# A helical minibinder on the surface of NrdR

The binder covers a largely helical surface of the transcriptional repressor NrdR from Spirochaetales, where a band of nonpolar side chains runs between a lysine-rich patch and an acidic helix, beside a short loop. The binder has 88 residues and lays two helices across this site. None of the binders described here has been made or assayed, and all structures and effects on binding are computed.

Target sequence: MKCPRCSHEQDKVLESRQNRDSTTIRRRRECLNCGYRFTSYEKIEEKPIIVIKKNGSQQPFDIKKVERGILTCTDKLKINHEDIEKILQRIEDNVREIARNKKVVKSTEIGEETLKQLYTLSPVAYVRFASVYRAFDDLDMFIEEIEHIANQVKNS

Starting binder: DDDDEEFLEEIFEEIDEIFEEATELRKKIREYMKELKKAEDEGDEEEKKKLKKKIRKARKELRKLMRRFRRVQKKIRGRKEYIFDKFI

Predicted complex (target, then binder):
């Protein structure tokens, strides 16, 4: 690698260590020209999951955005933080499965997965999120859908 | 944004109230419908008339809640794209 001090491109590796999950290799190097010691990192290149928004714009998938939405919809509800973390993990896992090898997912698919998981957490949180995310004009149909989902959860 | 959070708090409180009230009214209508069927089987015309009136009034109240819900949705519509983008 190019020496940061003298720009010589030849070095020797003194030491290599992996991080705890083996995703990064830290290498200690010494320049063969000037003896300057420096550190380099190697990572396996991995494509981010890209979210396609309703307007066609693209953004990297960020589970922290979903977390903020869930925390907003669960505000002042007595919901265990451990249960919130569990549904966040399920949402992330399911989004990865939807994206598969293409590494692409629609924002609507993330929204539908979030709604499904919110209902298992709190029907009130589901109603709050759905009222913002979906366009419901018929209150009776909205209540019927929630009651229907509640029956399915109990029979599971 | 703090203004968005205050807006959502007010909206969620109103939605919670609408949902609770609508659920209770739907439960009452289901109970009245069961009593109406019993009154029809017994031929009690006076009770049938009273129950039909109660059901009509409860359904009228549900329609008021439906209009209130549409007004809440209209308030959200002006910010919906912006708010949704924050969650997803």
């Amino acid at each position: 690698m190019k020496c940061p001090r003298c720009s010589h491109e030849q070095d020797k590796v003194l030491e290599s260590r992996q991080n705890r999950d083996s995703t990064t290799i830290r290498r200690r190097r010494e320049c063969l020209n000037c003896g300057y010691r420096f550190t380099s990192y190697e990572k396996i290149e991995e494509k981010p999951i890209i979210v396609i928004k309703k307007n066609g714009s693209q953004q990297p998938f960020d589970i922290k955005k979903v977390e903020r939405g869930i925390l907003t919809c669960t505000d002042k509800l007595k919901i265990n933080h451990e249960d919130i973390e569990k549904i966040l993990q399920r949402i992330e896992d399911n989004v990865r499965e939807i994206a598969r090898n293409k590494k692409v997912v629609k924002s609507t698919e993330i929204g539908e997965e979030t709604l499904k998981q919110l209902y298992t957490l709190s029907p009130v949180a589901y109603v709050r999120f759905a009222s913002v995310y979906r366009a419901f004009d018929d209150l009776d149909m909205f209540i019927e859908e929630i009651e229907h989902i509640a029956n399915q959860v109990k029979n599971s | 944004d703090d203004d968005d959070e205050e807006f959502l708090e007010e909206i969620f409180e109103e939605i919670d109230e609408i949902f609770e009230e609508a659920t209770e009214l739907r439960k009452k209508i289901r109970e009245y419908m069961k009593e109406l069927k019993k009154a029809e089987d017994e031929g009690d015309e006076e009770e049938k008339k009273k129950l039909k009136k109660k059901i009509r009034k409860a359904r009228k109240e549900l329609r008021k809640l439906m209009r209130r819900f549409r007004r809440v949705q209209k308030k959200i519509r002006g910010r919906k794209e912006y708010i949704f983008d924050k969650f997803i």

At the outset, the binder's first helix sets Phe12 against target Thr72, Cys73, Arg128 and Val132, and Phe19 against target Val127, Ile143 and Ile146. The second helix passes the target loop around Phe136 and ends near target Lys53 and Val66. Each candidate is built on the current lead, initially the starting binder, and compared with it.

## The rim and the binder's C-terminal end

Candidate 1 combines p.Glu9Asp in the first helix with p.Lys80Leu in the second, and its predicted affinity is lower. Binder Glu9 forms a salt bridge with target Lys76. The shorter aspartate loses that bridge while staying near the like charge of target Asp75. Binder Lys80 hydrogen-bonds to the backbone of target Arg134, whereas leucine only grazes target Val132 and Tyr133. Either lost polar contact could account for the decline, and neither mutation is kept.

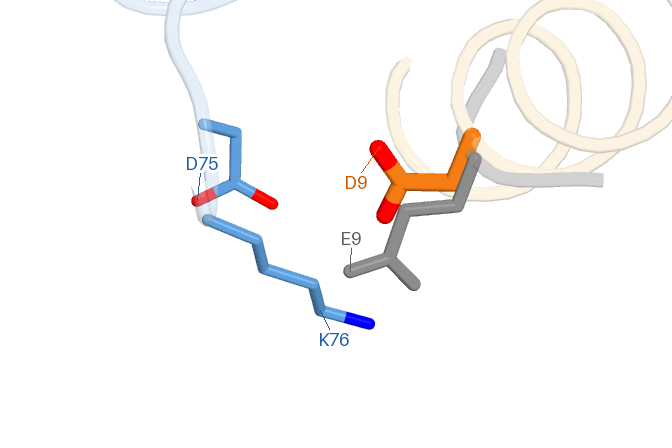
The site of p.Glu9Asp, with the old side chain in gray, the new one in orange, and target Asp75 and Lys76 in blue. In every panel, a dashed line is a polar contact in that particular model; the description keeps to bonds found in a majority of the models.

Candidate 2 changes the binder's terminal residues through p.Phe87Glu and p.Ile88Asn, and comes out behind in the prediction. Binder Phe87 lies against target Gly69, Thr72 and Phe129 and shares a backbone hydrogen bond with target Val66, while binder Ile88 rests on target Ser107 and Ile110. The polar replacements make only glancing contact. Uncovering this surface probably matters, although the two effects cannot be separated. The starting binder stays.

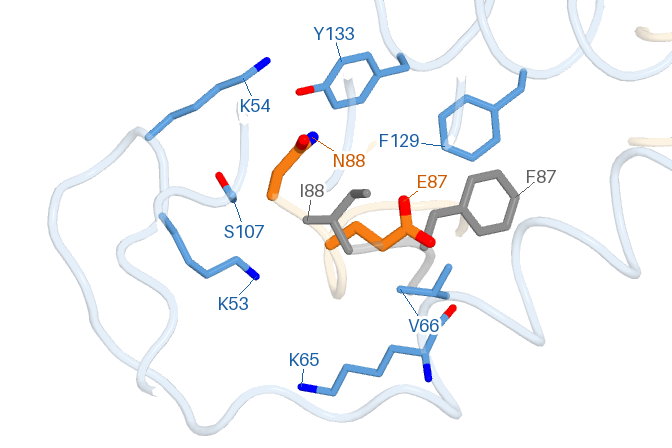
Mutations p.Phe87Glu and p.Ile88Asn, with the old binder overlaid on the new pose, near target Lys53, Lys65, Val66, Ser107, Phe129 and Tyr133.

With p.Thr23Ile in the first helix, candidate 3 leaves predicted binding essentially unchanged. Binder Thr23 just brushes target Ile143, and isoleucine finds no lasting partner, so the added nonpolar surface apparently has nothing to bury against. The mutation is dropped.

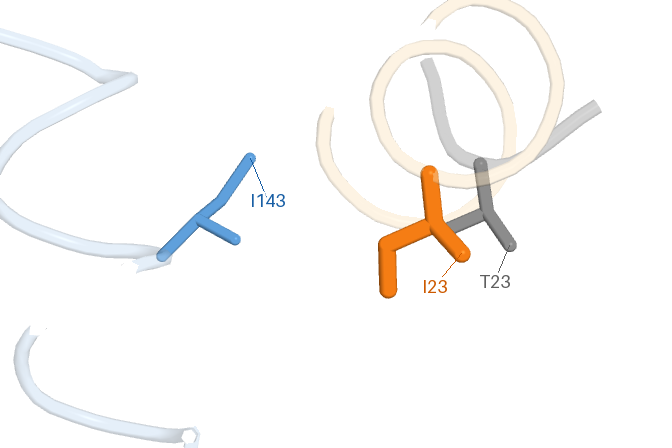
Mutation p.Thr23Ile beside target Ile143.

Candidate 4, carrying p.Lys80Arg and p.Phe87Trp in the second helix, is favored by the calculation. Binder Arg80 hydrogen-bonds to the backbone of target Val132 in place of Arg134, and lies along target Val132 and Ala135. Binder Trp87 keeps the phenylalanine's contacts and extends its larger ring to target Cys73 and Val132. Both side chains reach more of the target, and this comparison alone cannot apportion the gain. The pair is carried forward in the new lead.

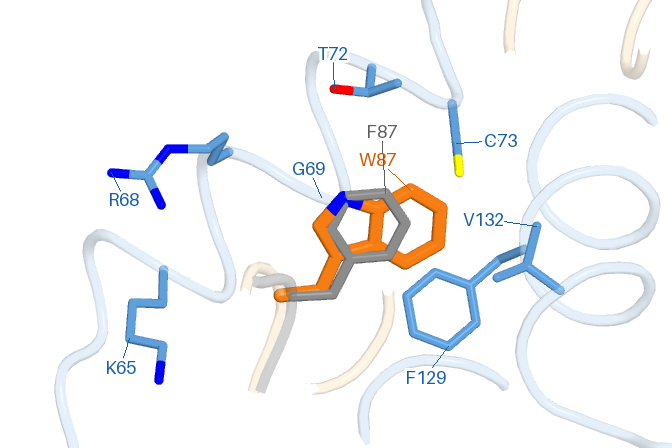
Mutation p.Phe87Trp among target Gly69, Thr72, Cys73, Phe129 and Val132.

Candidate 5 introduces p.Trp87Arg and is about level with the current lead in the prediction. Arginine gives up the ring contacts with target Cys73, Phe129 and Val132, along with the backbone bond to target Val66. Instead it runs along target Arg68 and Gly69 and hydrogen-bonds to Thr72, while binder Ile88 picks up target Phe129. A long side chain with a polar tip seems able to compensate for the ring. Trp87 is retained.

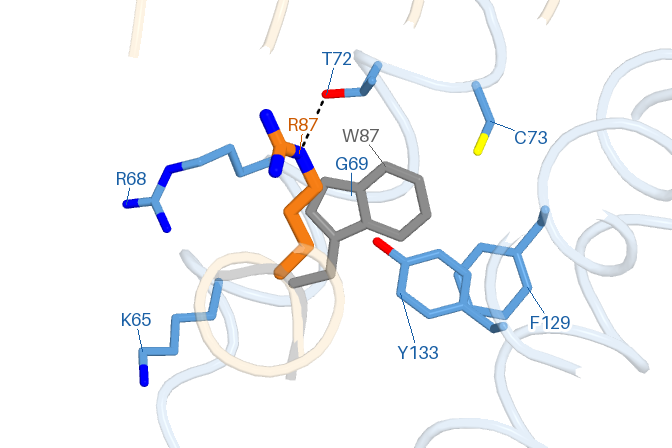
Mutation p.Trp87Arg with target Arg68, Gly69, Thr72, Cys73 and Phe129.

## The patch around target Ser131 and its flanks

Predicted binding is reduced in candidate 6, which pairs p.Asp16Ala in the first helix with p.Ile76Phe in the second. Alanine removes the salt bridge from binder Asp16 to target Arg128. Phenylalanine presses on target Ser131 and Val132, which binder Ile76 only skims in the current lead, but binder Gln73 loses its hydrogen bond to the backbone of that serine. The extra packing may not repay the polar losses, or the ring may crowd the patch. Both mutations are discarded.

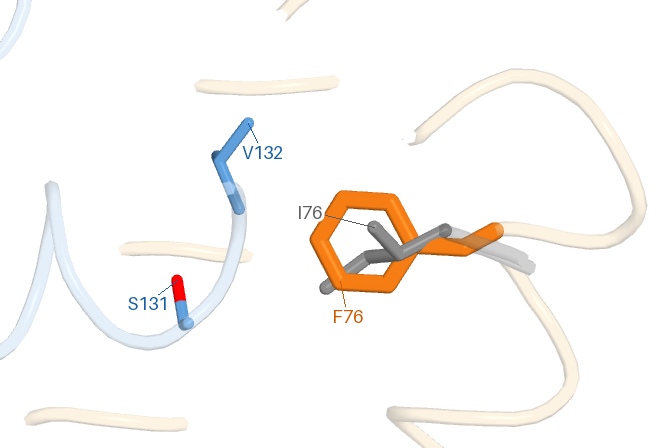
Mutation p.Ile76Phe next to target Ser131 and Val132.

Candidate 7 makes p.Leu65Ile and p.Gln73Asn in the second helix, with no clear change in predicted affinity. Binder position 65 loses only a faint contact with target Leu139. The shorter amide at position 73 switches its hydrogen bond from the backbone of target Ser131 to that of Phe136, plausibly an even trade. The current lead stands.

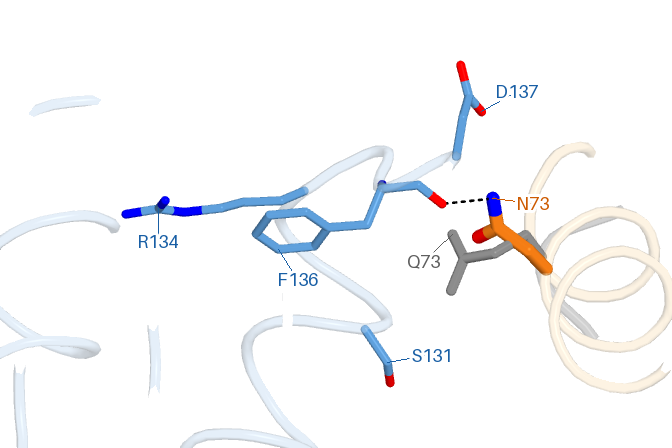
Mutation p.Gln73Asn with target Ser131, Arg134, Phe136 and Asp137.

Candidate 8 restores an original residue through p.Trp87Phe, and the calculation rates it much like the current lead. Phenylalanine keeps the backbone bond to target Val66 and touches target Arg68 and Gly69, without the tryptophan's wider reach. Because this candidate differs from the start only by p.Lys80Arg, it suggests that the arginine supplies most of the gain in candidate 4. The current lead keeps Trp87.

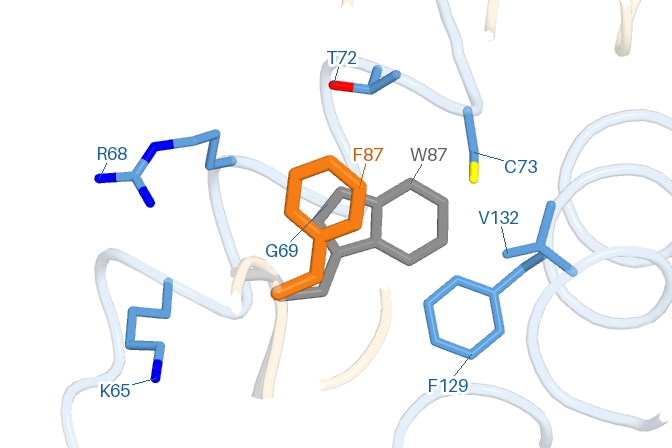
Mutation p.Trp87Phe near target Arg68, Gly69, Thr72, Cys73, Phe129 and Val132.

## The acidic helix and the adjoining loop

In candidate 9, p.Arg30Asn makes no appreciable difference to predicted binding. Arg30, on the binder's first helix, pairs with target Glu147 in the starting model but has no stable contact in the current lead, and asparagine has none either. That peripheral salt bridge appears dispensable. Arg30 remains.

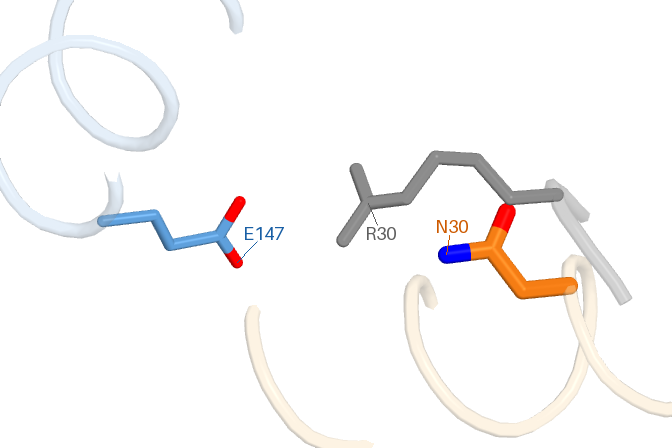
Mutation p.Arg30Asn and target Glu147.

Candidate 10 joins p.Ile15Asn in the first helix to p.Met66Arg in the second, and predicted affinity holds about steady. Binder Arg66 forms a salt bridge with target Asp140 and leans on Leu139, where methionine makes only light contact. Meanwhile, asparagine loosens the contact that binder Ile15 makes with target Ser131, and binder Gln73 loses its bond there. A gain and a loss may cancel, or both may be small. Neither mutation is adopted.

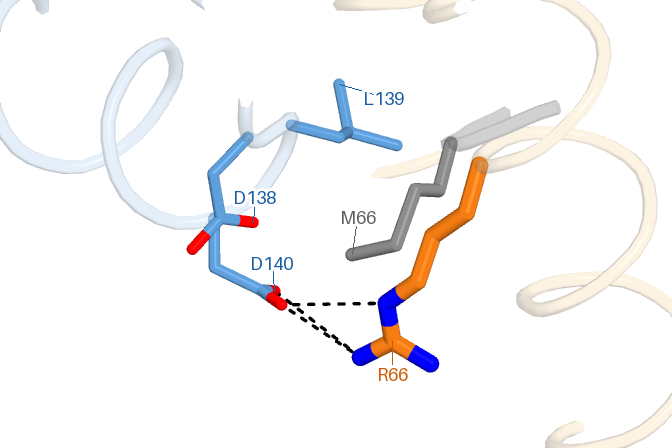
Mutation p.Met66Arg beside target Asp138, Leu139 and Asp140.

Candidate 11 carries p.Phe69Tyr alone, and its predicted affinity is higher. The ring, on the binder's second helix, still sits against target Phe136, Leu139 and Phe142, and the side chain now hydrogen-bonds to the backbone of Phe136. Loops often leave backbone groups free for such bonds, so the likely benefit is a hydroxyl anchor added with the aromatic packing intact. This becomes the current lead.

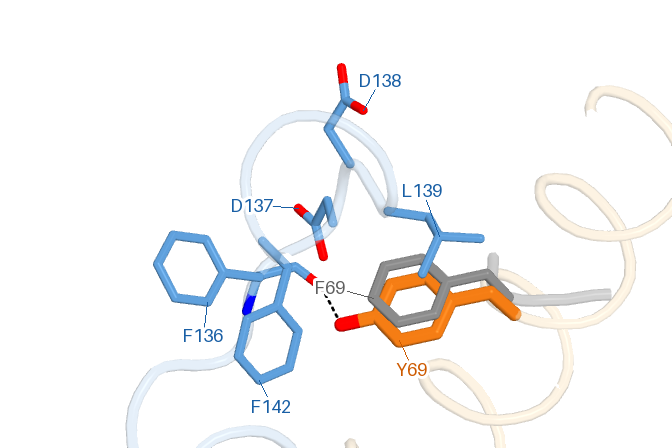
Mutation p.Phe69Tyr among target Phe136, Asp137, Asp138, Leu139 and Phe142.

## The aromatic residues of the first helix

Candidate 12, p.Phe12Trp, is strongly disfavored by the calculation. Tryptophan keeps the contacts of binder Phe12 with target Thr72, Cys73 and Arg128, and even adds hydrogen bonds to target Ser131 and the Arg128 backbone. These local contacts do not explain the result. Farther along, binder Phe19 loses touch with target Leu139 and Phe142, so the bulkier ring may disturb how the helix sits. Phe12 stays.

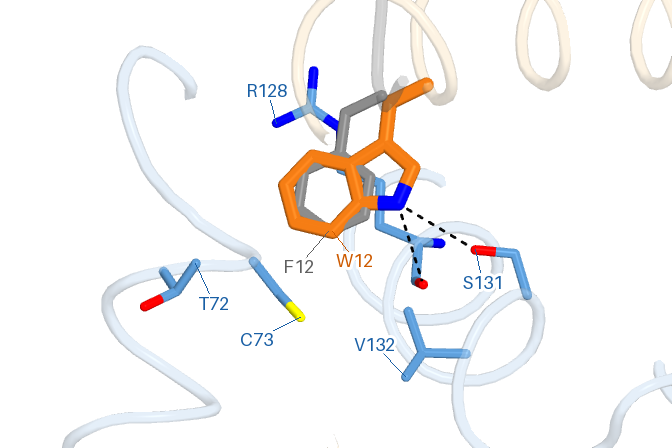
Mutation p.Phe12Trp with target Thr72, Cys73, Arg128, Ser131 and Val132.

With p.Phe19Asn and p.Lys86Tyr, candidate 13 comes out far behind in the prediction. Binder Phe19 spans target Val127, Leu139, Phe142, Ile143 and Ile146, of which asparagine reaches only Val127. Near the binder's C-terminus, Tyr86 preserves a backbone hydrogen bond to target Arg68 and adds packing against it. Putting a small polar group on the hydrophobic patch is the likelier cause, though it is not tested alone. The current lead is retained.

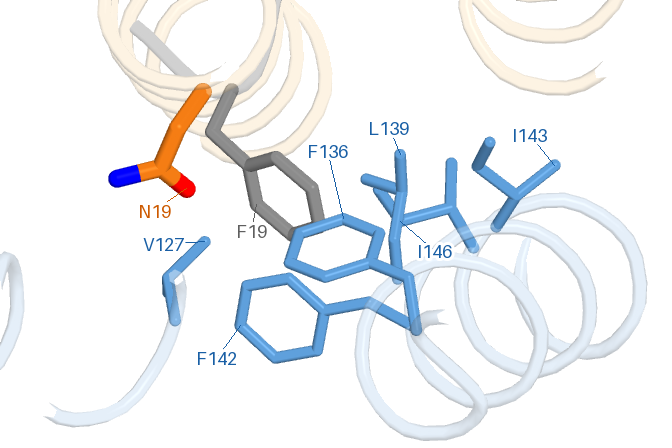
Mutation p.Phe19Asn facing target Val127, Phe136, Leu139, Phe142, Ile143 and Ile146.

## The second helix along target Ser131 to Asp137

Candidate 14 combines p.Leu8Asn with p.Gln73Val and scores below the current lead in predicted binding. Position 8, early in the binder's first helix, contacts target Thr72 with either side chain. Valine cannot reproduce the hydrogen bond from binder Gln73 to the backbone of target Ser131, and only skirts target Ala135, Phe136 and Asp137. However, candidate 10 loses that bond without a net penalty, so valine's poor helix propensity or the loss of leucine's nonpolar surface may also contribute. Neither mutation goes forward.

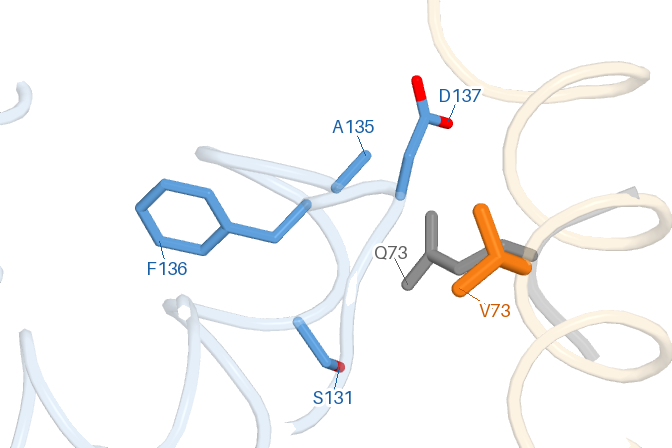
Mutation p.Gln73Val near target Ser131, Ala135, Phe136 and Asp137.

For candidate 15, with p.Phe84Leu and p.Lys86Leu, predicted binding is improved. Binder Leu84 covers target Val132 and Tyr133 as phenylalanine does, and Leu86 keeps the backbone bond to target Arg68, so the direct contacts offer little explanation. Elsewhere, binder Phe12, Gln73 and Ile76 gain contact with target Val132, Ala135 and Ser131, respectively. The smaller residue at 84 might let the helices settle, or removing a positive charge near target Arg68 might help. Both mutations enter the current lead.

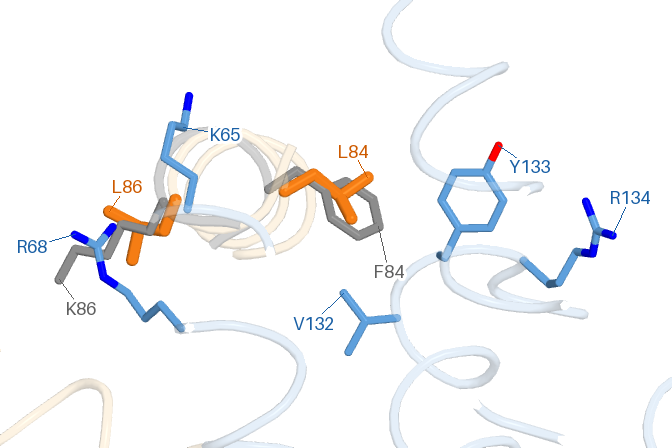
Mutations p.Phe84Leu and p.Lys86Leu with target Lys65, Arg68, Val132, Tyr133 and Arg134.

Candidate 16 introduces p.Met66Ile and p.Arg80Phe, and predicted affinity is much lower. In the current lead, binder Arg80 hydrogen-bonds to the backbones of target Val132 and Tyr133, despite the nearby positive charge of target Lys54. Phenylalanine lies against the same stretch but cannot donate those bonds. Binder Ile66 keeps the methionine's contact with target Leu139 and loses Asp140. The missing hydrogen bonds are a plausible cause, consistent with candidate 1, although neither candidate isolates position 80. The pair is rejected.

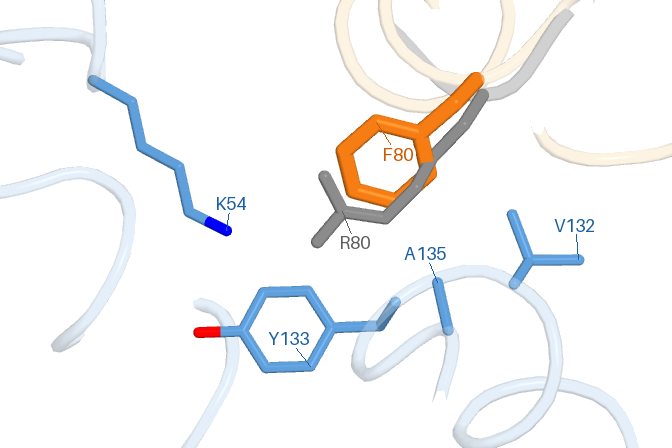
Mutation p.Arg80Phe beside target Lys54, Val132, Tyr133 and Ala135.

## The whole interface

Candidate 15 is the best design overall, carrying p.Phe69Tyr, p.Lys80Arg, p.Phe84Leu, p.Lys86Leu and p.Phe87Trp. It comes out far ahead of the starting binder in the prediction, and its interface is modelled with confidence.

Final binder: DDDDEEFLEEIFEEIDEIFEEATELRKKIREYMKELKKAEDEGDEEEKKKLKKKIRKARKELRKLMRRYRRVQKKIRGRREYILDLWI

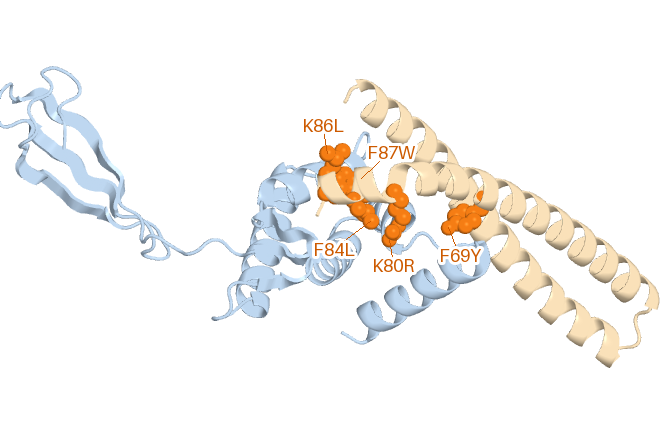
The final complex, with the target in pale blue, the binder in pale orange, and side chains that differ from the start as orange spheres.

Against this target, the predictions favor a binder that covers the nonpolar band and hydrogen-bonds to the exposed backbone beside it. On the binder's first helix, that means phenylalanine at position 12, against target Cys73 and Arg128, and at position 19, on the patch around target Ile143. On the second, it means tyrosine at 69 and arginine at 80, each combining packing with bonds to the backbone between target Val132 and Phe136. Leucines at binder positions 84 and 86 are favored as a pair, while position 87 accepts tryptophan, phenylalanine or arginine. Positions 23 and 30 are indifferent to the substitutions tried.

The clearest thing to avoid in the binder is tryptophan at position 12. With the caution that they come from paired mutations, the predictions also argue against a small polar residue at 19, a nonpolar one at 80, glutamate and asparagine together at 87 and 88, and asparagine at 8 combined with valine at 73. On the same footing, they favor keeping binder Glu9 and Asp16, whose carboxylates reach target Lys76 and Arg128.